# Nanobody designs against a putative transcriptional regulator from Idiomarinaceae

Target, a putative transcriptional regulator (possibly one domain of it): MQNAISICKAFGDETRMQIMLMLFSAEELCVCELTAALDLSQPKISRHINILRGANLVESERRGQWMFYRIASSAPAWVDALLQSEQTQFGPALMRANERLSGMASRPSCC

Starting nanobody (VHH): DVQLVESGGGLVQPGGSLRLSCAASESSFRLNTMAWYRQGPGEQRELVAVIFSGGTPEYADSVKGRFTISRDNAKNMVYLLMSNLRPEDTAVYYCNRIFGGPWGQGTQVTVSS

Computed backbone of the complex, before any changes:
Amino acid sequence: MQNAISICKAFGDETRMQIMLMLFSAEELCVCELTAALDLSQPKISRHINILRGANLVESERRGQWMFYRIASSAPAWVDALLQSEQTQFGPALMRANERLSGMASRPSCC
Amino acid sequence: DVQLVESGGGLVQPGGSLRLSCAASESSFRLNTMAWYRQGPGEQRELVAVIFSGGTPEYADSVKGRFTISRDNAKNMVYLLMSNLRPEDTAVYYCNRIFGGPWGQGTQVTVSS
């Protein structure tokens, strides 16, 4: 059973909350999509992903040369409820993230 | 493959109104967080409005107060009510999940006298 304290500590960062909300909305994303959408360096995004994976909130899947991330199937049900509730608070940030990703539609595909 | 189908576009005069509709080609497809985008002539596609799965909307500044996004989860539909239309709103309008995958054909909105 995942420790609720460790899950809450993982959510206690604005970037990690945004990553989780993006994965909640899109179901899966690769690191390059997250870096483009959040306008952060790949090392920073990878560090945050590793924290989320350490809390068993995110799982990965390799497809060819690319790594895809999704919310872990083992995550407790209350995590989904938290993310659904937090979408409103992060609405403008999610719109900005989407604009960055959409504006880079001609960038090399991760898939 | 599921496709998103946009409809409701047309030619309107400045100050007019239109309601766009968005449906998935299969009723089992979950819409989750949905958005409307538009692409004007020679422009990049831009986000116009978002509606979260719980129904809360967010809007681009350029359309706040004029456009209303809504959803009907029972019908698996998303709508964009556009009021007080301006020539600058002329574009092909697309719906998609936020951060989402393939694009539909879109629906053309033309605002001209």

Residues are numbered sequentially along each chain, not by an antibody scheme. All structures and binding outcomes here were predicted from modelled interfaces, and none was measured.

The site was mostly helical, spanning target residues M22 to A26 and Q84 to L101. The binder's CDR2 lay along the second stretch, from polar target Q87 and T88 to the nonpolar surface of G91, P92, L94 and M95. CDR3 reached both stretches, CDR1 met target S25 and Q87, and framework residues Y37 and L47 met target N98 and M95, respectively. The starting nanobody served as the first lead.

Design 1 carried G54N/G100N. In CDR2, G54 had only grazed target Q84, and G100 in CDR3 had no consistent contact. Versus the starting nanobody, this variant was predicted to be the stronger binder, and it became the current lead. N54 hydrogen-bonded to target T88 and the Q84 backbone, and lay against target Q87, bonding to it through its own backbone. N100 bonded to the backbone of target E28. Amides can both donate and accept hydrogen bonds, which plausibly suited these polar surfaces, but the two mutations' shares were not separated.

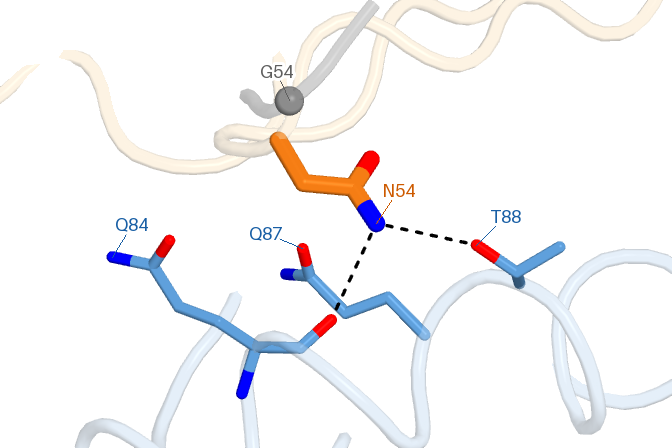
G54N beside target Q84, Q87 and T88, with the old side chain in gray, the new one in orange and target residues in blue. The close-ups each come from a single predicted structure, whose polar contacts are dashed; some don't hold up in repeat predictions, and the text doesn't count them.

Design 2 carried S53T, at a CDR2 serine that hydrogen-bonded to target Q87. With this mutation, the binder was expected to bind about as before, and the lead was unchanged. T53 kept the bond and added one from its backbone to the same glutamine. Both residues offer a hydroxyl, so the swap was probably too conservative to matter here.

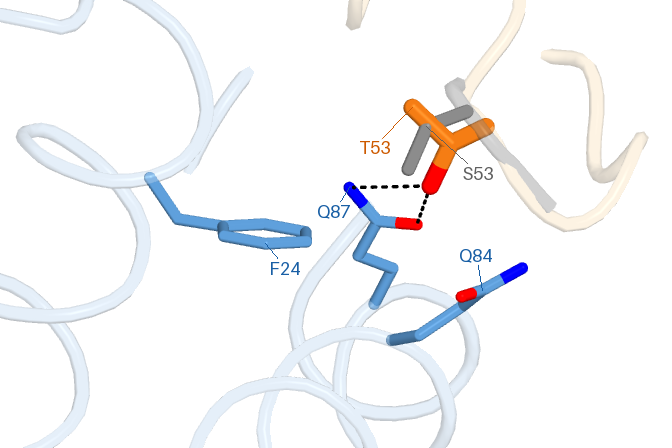
S53T with target F24, Q84 and Q87.

Design 3 carried F52P/N54K, both in CDR2. F52 had rested against target Q87, G91 and L94, while N54 bonded to target Q84, Q87 and T88. The variant was predicted to attach far less firmly and was dropped. No reliable binding arrangement emerged, so its contacts could not be read. Proline removes the ring and constrains the backbone, and lysine replaces a compact amide with a long charged chain. Either could have disrupted the loop's fit.

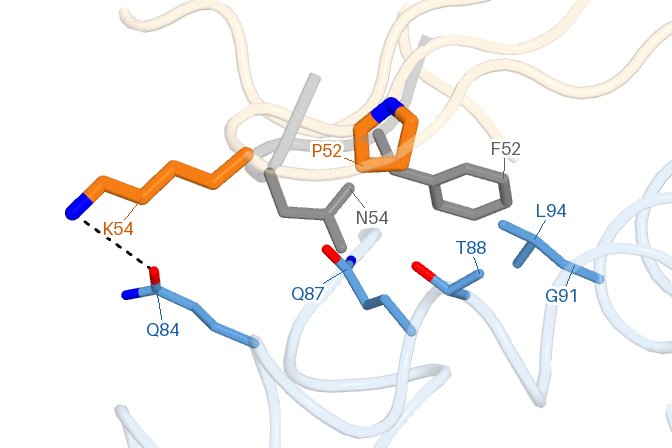
F52P/N54K with target Q84, Q87, T88, G91 and L94.

Design 4 carried R30P in CDR1, where the arginine only brushed target E27. Modelled affinity hardly moved, and the lead stayed. P30 was just as marginal to the interface, suggesting that this position contributed little in this background.

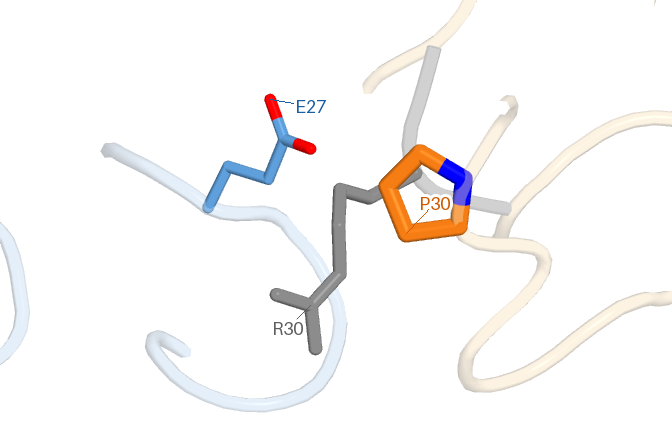
R30P near target E27.

Design 5 carried I98F in CDR3, where the isoleucine sat against target S25 and N98. The variant was predicted to gain affinity and became the current lead. The new ring contacted target L94 and N98. The binder lost the bond from N100 to target E28 and a backbone bond from F99 to target N98. Better coverage of hydrophobic L94 by the larger side chain may have outweighed those losses.

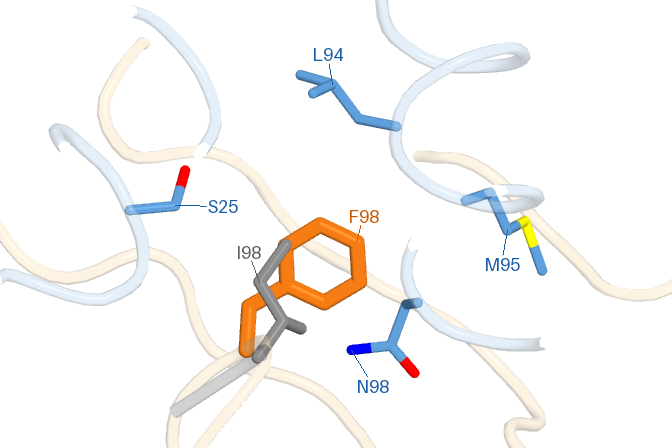
I98F with target S25, L94, M95 and N98.

Design 6 carried R97K/F99L, both in CDR3. R97 had formed a salt bridge with target E27. F99 had nestled among target M22, S25, A26, L94, A97, N98 and L101, with its backbone bonded to target R107. Predicted affinity fell sharply, and neither mutation was kept. K97 preserved the salt bridge, but L99 no longer reached target S25, L94 or A97, and binder N54 lost its close packing with target Q87. An underfilled pocket was a plausible cause, though a cost from the lysine could not be excluded.

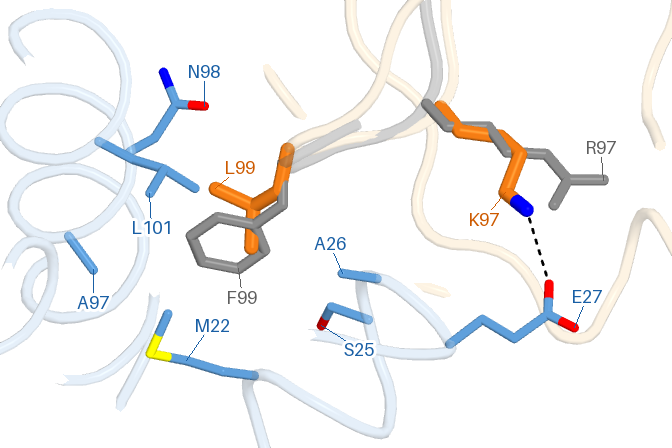
R97K/F99L with target M22, S25, A26, E27, A97, N98 and L101.

Design 7 carried T33S/N54D. T33 in CDR1 had touched and hydrogen-bonded to target S25, and N54 had engaged target Q84, Q87 and T88. Against the current lead, this was probably the weaker binder in the model, and it was set aside. S33 bonded to target Q87 instead, D54 kept only the T88 bond, and binder F99 lost touch with target L101. Aspartate cannot donate a hydrogen bond to a backbone carbonyl as asparagine can, which could explain the lost link to Q84.

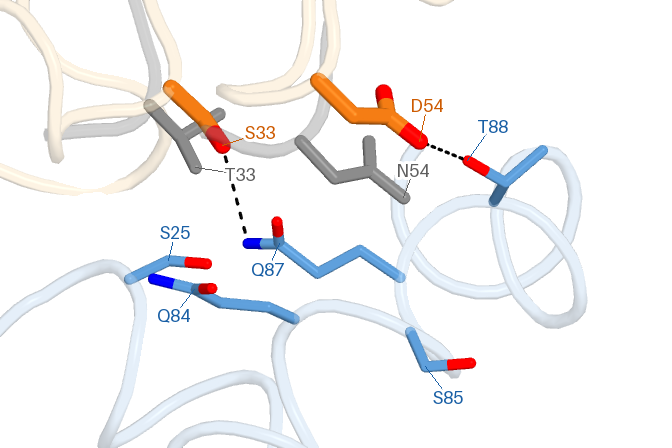
T33S/N54D with target S25, Q84, S85, Q87 and T88.

Design 8 carried T33S/T56S. T33 had again been bonded to target S25, while T56 in CDR2 touched and bonded to target T88. With both mutations, the binder was predicted to bind more tightly, and this became the current lead. S56 retained the T88 contacts, S33 bonded to target Q87, and binder S53 gained a bond to target Q84. Removing methyl groups while keeping the hydroxyls may have let the loops settle closer. Since T33S also appeared in design 7, N54D became the likelier cause of that loss.

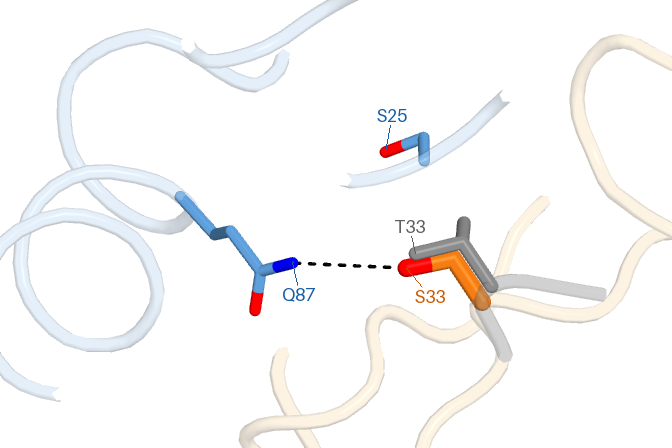
T33S with target S25 and Q87.

Design 9 carried F29S/N32Y/S53T. Neither F29 nor N32 in CDR1 had a consistent contact, and S53 bonded to target Q84 and Q87. The variant was expected to attach more firmly and took over as the current lead. Y32 lay against target E27 and hydrogen-bonded to it, and binder R30 gained a bond to the target F24 backbone. T53 added a backbone bond to target Q87, while S29 stayed off the interface. Tyrosine's longer reach offered a likely explanation, although this design alone could not apportion the gain.

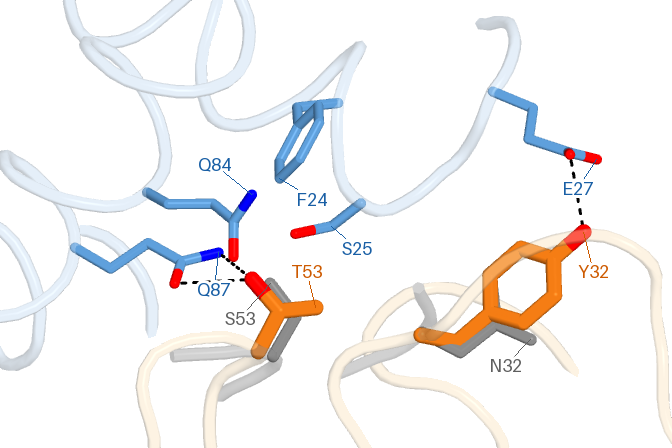
N32Y/S53T with target F24, S25, E27, Q84 and Q87.

Design 10 carried Y32N, reverting the tyrosine that engaged target E27. Computed affinity moved downward, so Y32 was retained. N32 made no lasting contact, and the bonds from binder R30 to target F24 and from binder T53 to target Q84 disappeared. A new backbone bond from binder F98 to target N98 did not compensate. This single reversal supported a real role for tyrosine in the model, probably in reaching E27 and steadying nearby contacts.

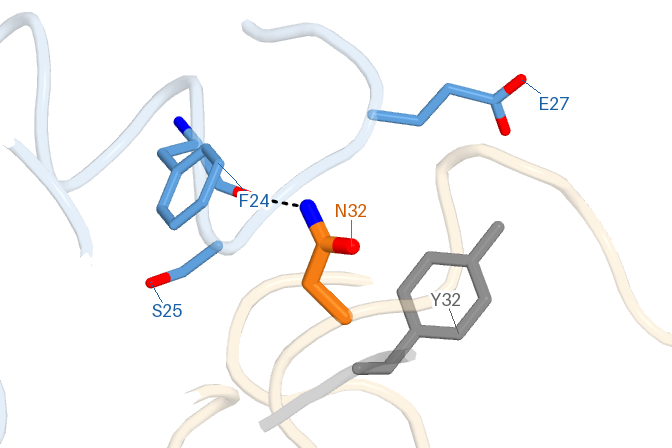
Y32N with target F24, S25 and E27.

Design 11 carried F52Y/F99S. F52 had covered target Q87, G91 and L94, and F99 had filled the pocket between target M22, A26, L94 and L101. The variant was predicted to lose affinity and was not adopted. Y52 kept the ring contacts and added bonds to the target G91 and M95 backbones. S99 bonded to target N98 and R107 and touched target L101 and S102, but left most of the pocket empty. The new hydrogen bonds apparently could not replace the buried ring, although F52Y was never assessed alone.

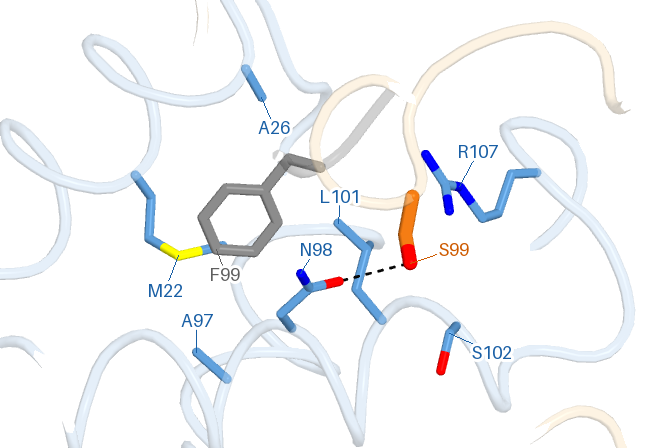
F99S with target M22, A26, A97, N98, L101, S102 and R107.

Design 12 carried V50A/F98L/F99Y. V50 in CDR2 had touched target M95, F98 had met target L94 and N98, and F99 had occupied its pocket. Predicted affinity went down, and the lead stayed. A50 lost M95 and L98 lost L94. Y99 kept the pocket contacts and added bonds to the target L94 backbone and target R107. The two smaller hydrophobic side chains seemed the likelier cause, but burying the tyrosine hydroxyl might also have carried a cost.

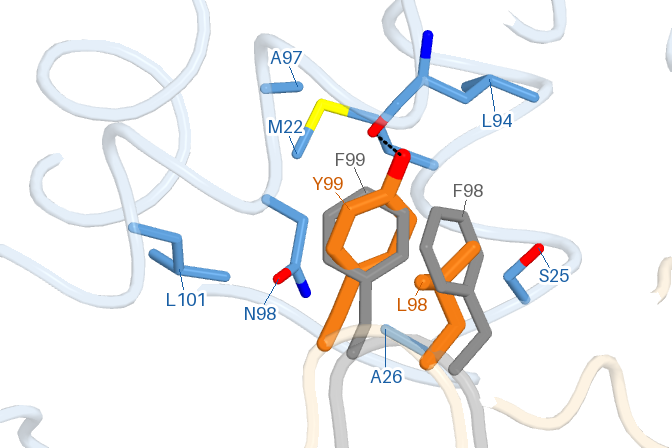
F98L/F99Y with target M22, S25, A26, L94, A97, N98 and L101.

Design 13 carried Y59K, at a CDR2 position that only skimmed target M95. The model rated it about as good a binder as the current lead, which remained in place. K59 was equally peripheral, probably explaining why such a different side chain was tolerated.

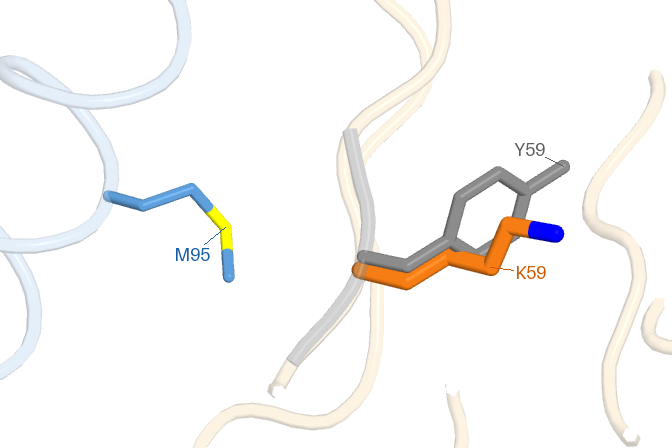
Y59K near target M95.

Design 14 carried E58D/R97N. E58 in CDR2 had stretched along target G91, P92 and M95, and R97 had paired with target E27. With these mutations, the binder was expected to bind much more loosely, and both were discarded. D58 reached only M95, and N97 had no stable partner. Binder T53 also lost its bond to target Q84, and binder S56 its packing with target T88. Shorter reach and the missing salt bridge were both plausible causes.

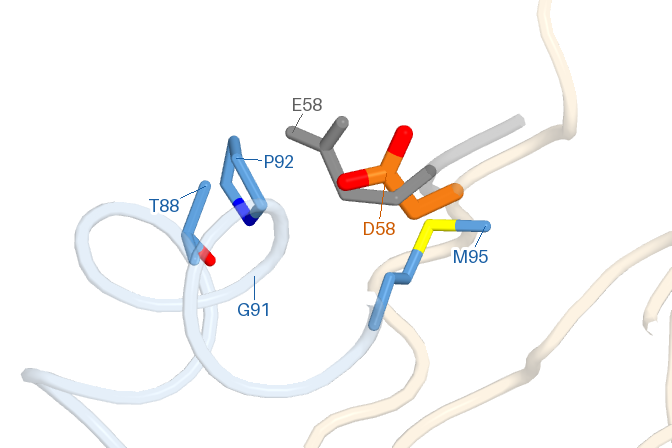
E58D with target T88, G91, P92 and M95.

Design 15 carried N54T/F99R. N54 had bonded to target Q84, Q87 and T88, and F99 had sat in the largely nonpolar pocket. The variant was predicted to attach far less firmly and was rejected. T54 merely touched Q84, and neighbouring T53 and S56 lost their bonds to target Q84 and T88, respectively. R99 gave up the pocket contacts and lay near target R107. Repulsion between the arginines probably compounded the lost packing and hydrogen bonds.

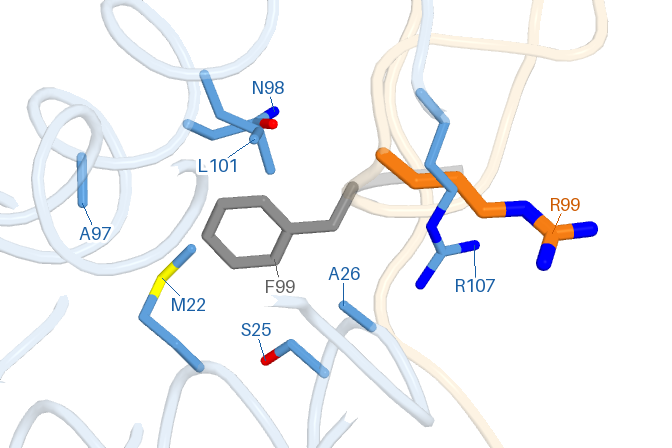
F99R with target M22, S25, A26, A97, N98, L101 and R107.

Design 16 carried R30I/F98L. R30 had bonded to the target F24 backbone, and F98 had contacted target L94 and N98. Modelled affinity declined, leaving the lead unchanged. I30, which has no side-chain donor, made no regular contact, and binder T53 lost its bond to target Q84. L98 met target S25 and N98 but missed L94, much as isoleucine had just before design 5. That fitted a preference for a ring here, though R30I may have contributed.

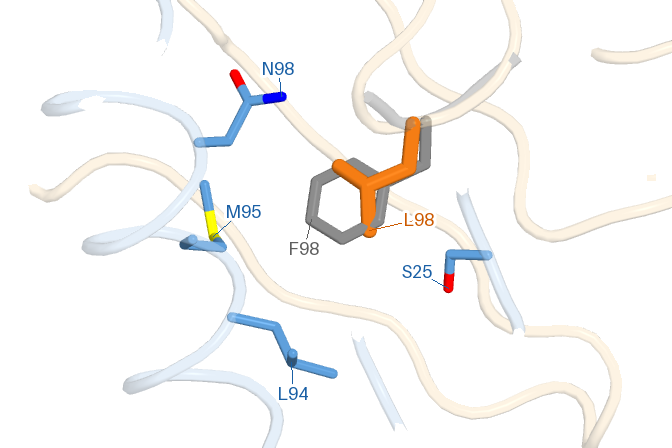
F98L with target S25, L94, M95 and N98.

Design 17 carried R30L/F52T. R30 had bonded to target F24, and F52 had spanned target Q87, G91 and L94. The variant was predicted to lose much affinity and was not carried forward. L30 left the interface and T52 touched only Q87. Binder Y32 lost its bond to target E27, and binder T53 lost its Q84 bond and its backbone bond to target Q87. The ring at 52 may have seated the surrounding loops, but its loss was not isolated.

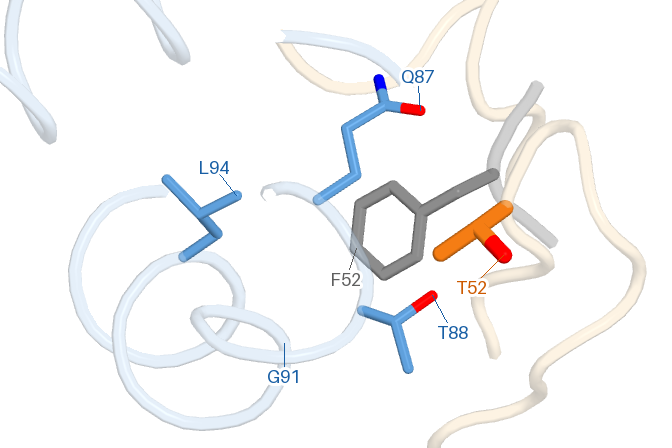
F52T with target Q87, T88, G91 and L94.

Design 18 carried S33T, reverting a serine that in the current lead only grazed target S25 and Q87. Predicted affinity dropped, so serine stayed. The contacts at position 33 were equally faint afterwards and did not explain the result. Binder T53 did lose its bond to target Q84, hinting at an indirect effect of the added methyl group.

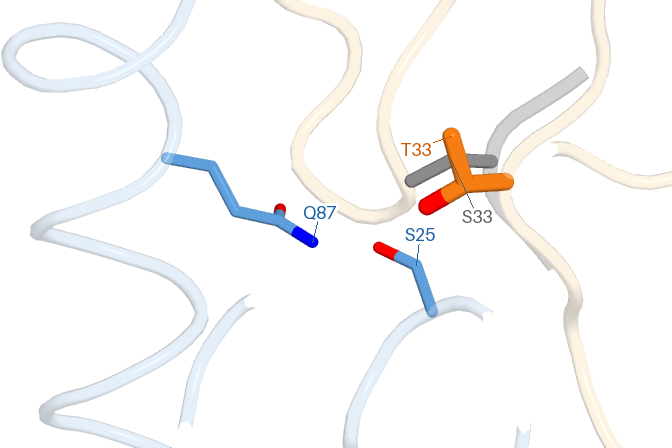
S33T with target S25 and Q87.

Design 19 carried Y32E/F52I/R97A. Y32 and R97 had both engaged target E27, and F52 had lain over target Q87, G91 and L94. Versus the current lead, it was predicted to be by far the weaker binder and was dropped. The complex could not be modelled with confidence. Removing both partners of E27, introducing a like charge near it and losing the ring at 52 could each have contributed.

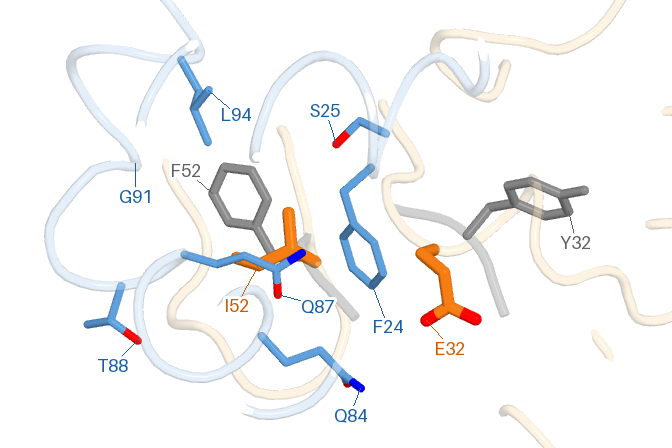
Y32E/F52I, laid onto the earlier design's pose, with target F24, S25, Q84, Q87, T88, G91 and L94.

The best overall was design 9, which had accumulated F29S/N32Y/T33S/S53T/G54N/T56S/I98F/G100N. It was predicted to bind far better than the starting nanobody, with a confidently modelled interface.

Final sequence: DVQLVESGGGLVQPGGSLRLSCAASESSSRLYSMAWYRQGPGEQRELVAVIFTNGSPEYADSVKGRFTISRDNAKNMVYLLMSNLRPEDTAVYYCNRFFNGPWGQGTQVTVSS

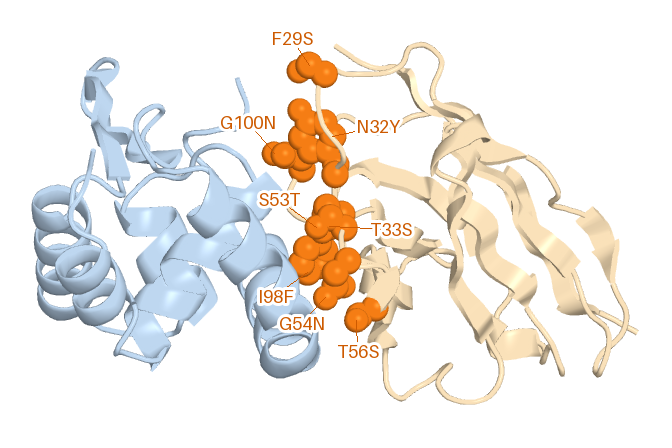
The whole final complex, with the target in pale blue, the binder in pale orange and side chains that differ from the start as orange spheres.

The predictions favored an aromatic core on the binder: F99 in the pocket between target M22, A26, L94 and L101, F98 against target L94 and N98, and F52 over target Q87, G91 and L94. Binder L47, V50 and E58 covered target M95. Of the three rings, only F98 was tested by a single mutation.

Around that core, the predictions favored compact, neutral hydrogen-bonding residues facing target Q84, Q87 and T88: asparagine at binder position 54, serine or threonine at 53, and serine at 56. Serine was preferred to threonine at 33. Target E27 was best met by tyrosine at 32 and a positive side chain at 97, with binder R30 bonding to nearby target F24.

Predicted affinity suffered in designs that shrank the aromatic residues, put a charge at 54, placed arginine at 99 near target R107, or left target E27 without its partners, though most such changes came in combinations. Peripheral position 59 tolerated lysine, and added hydrogen bonds did not rescue designs that gave up hydrophobic packing.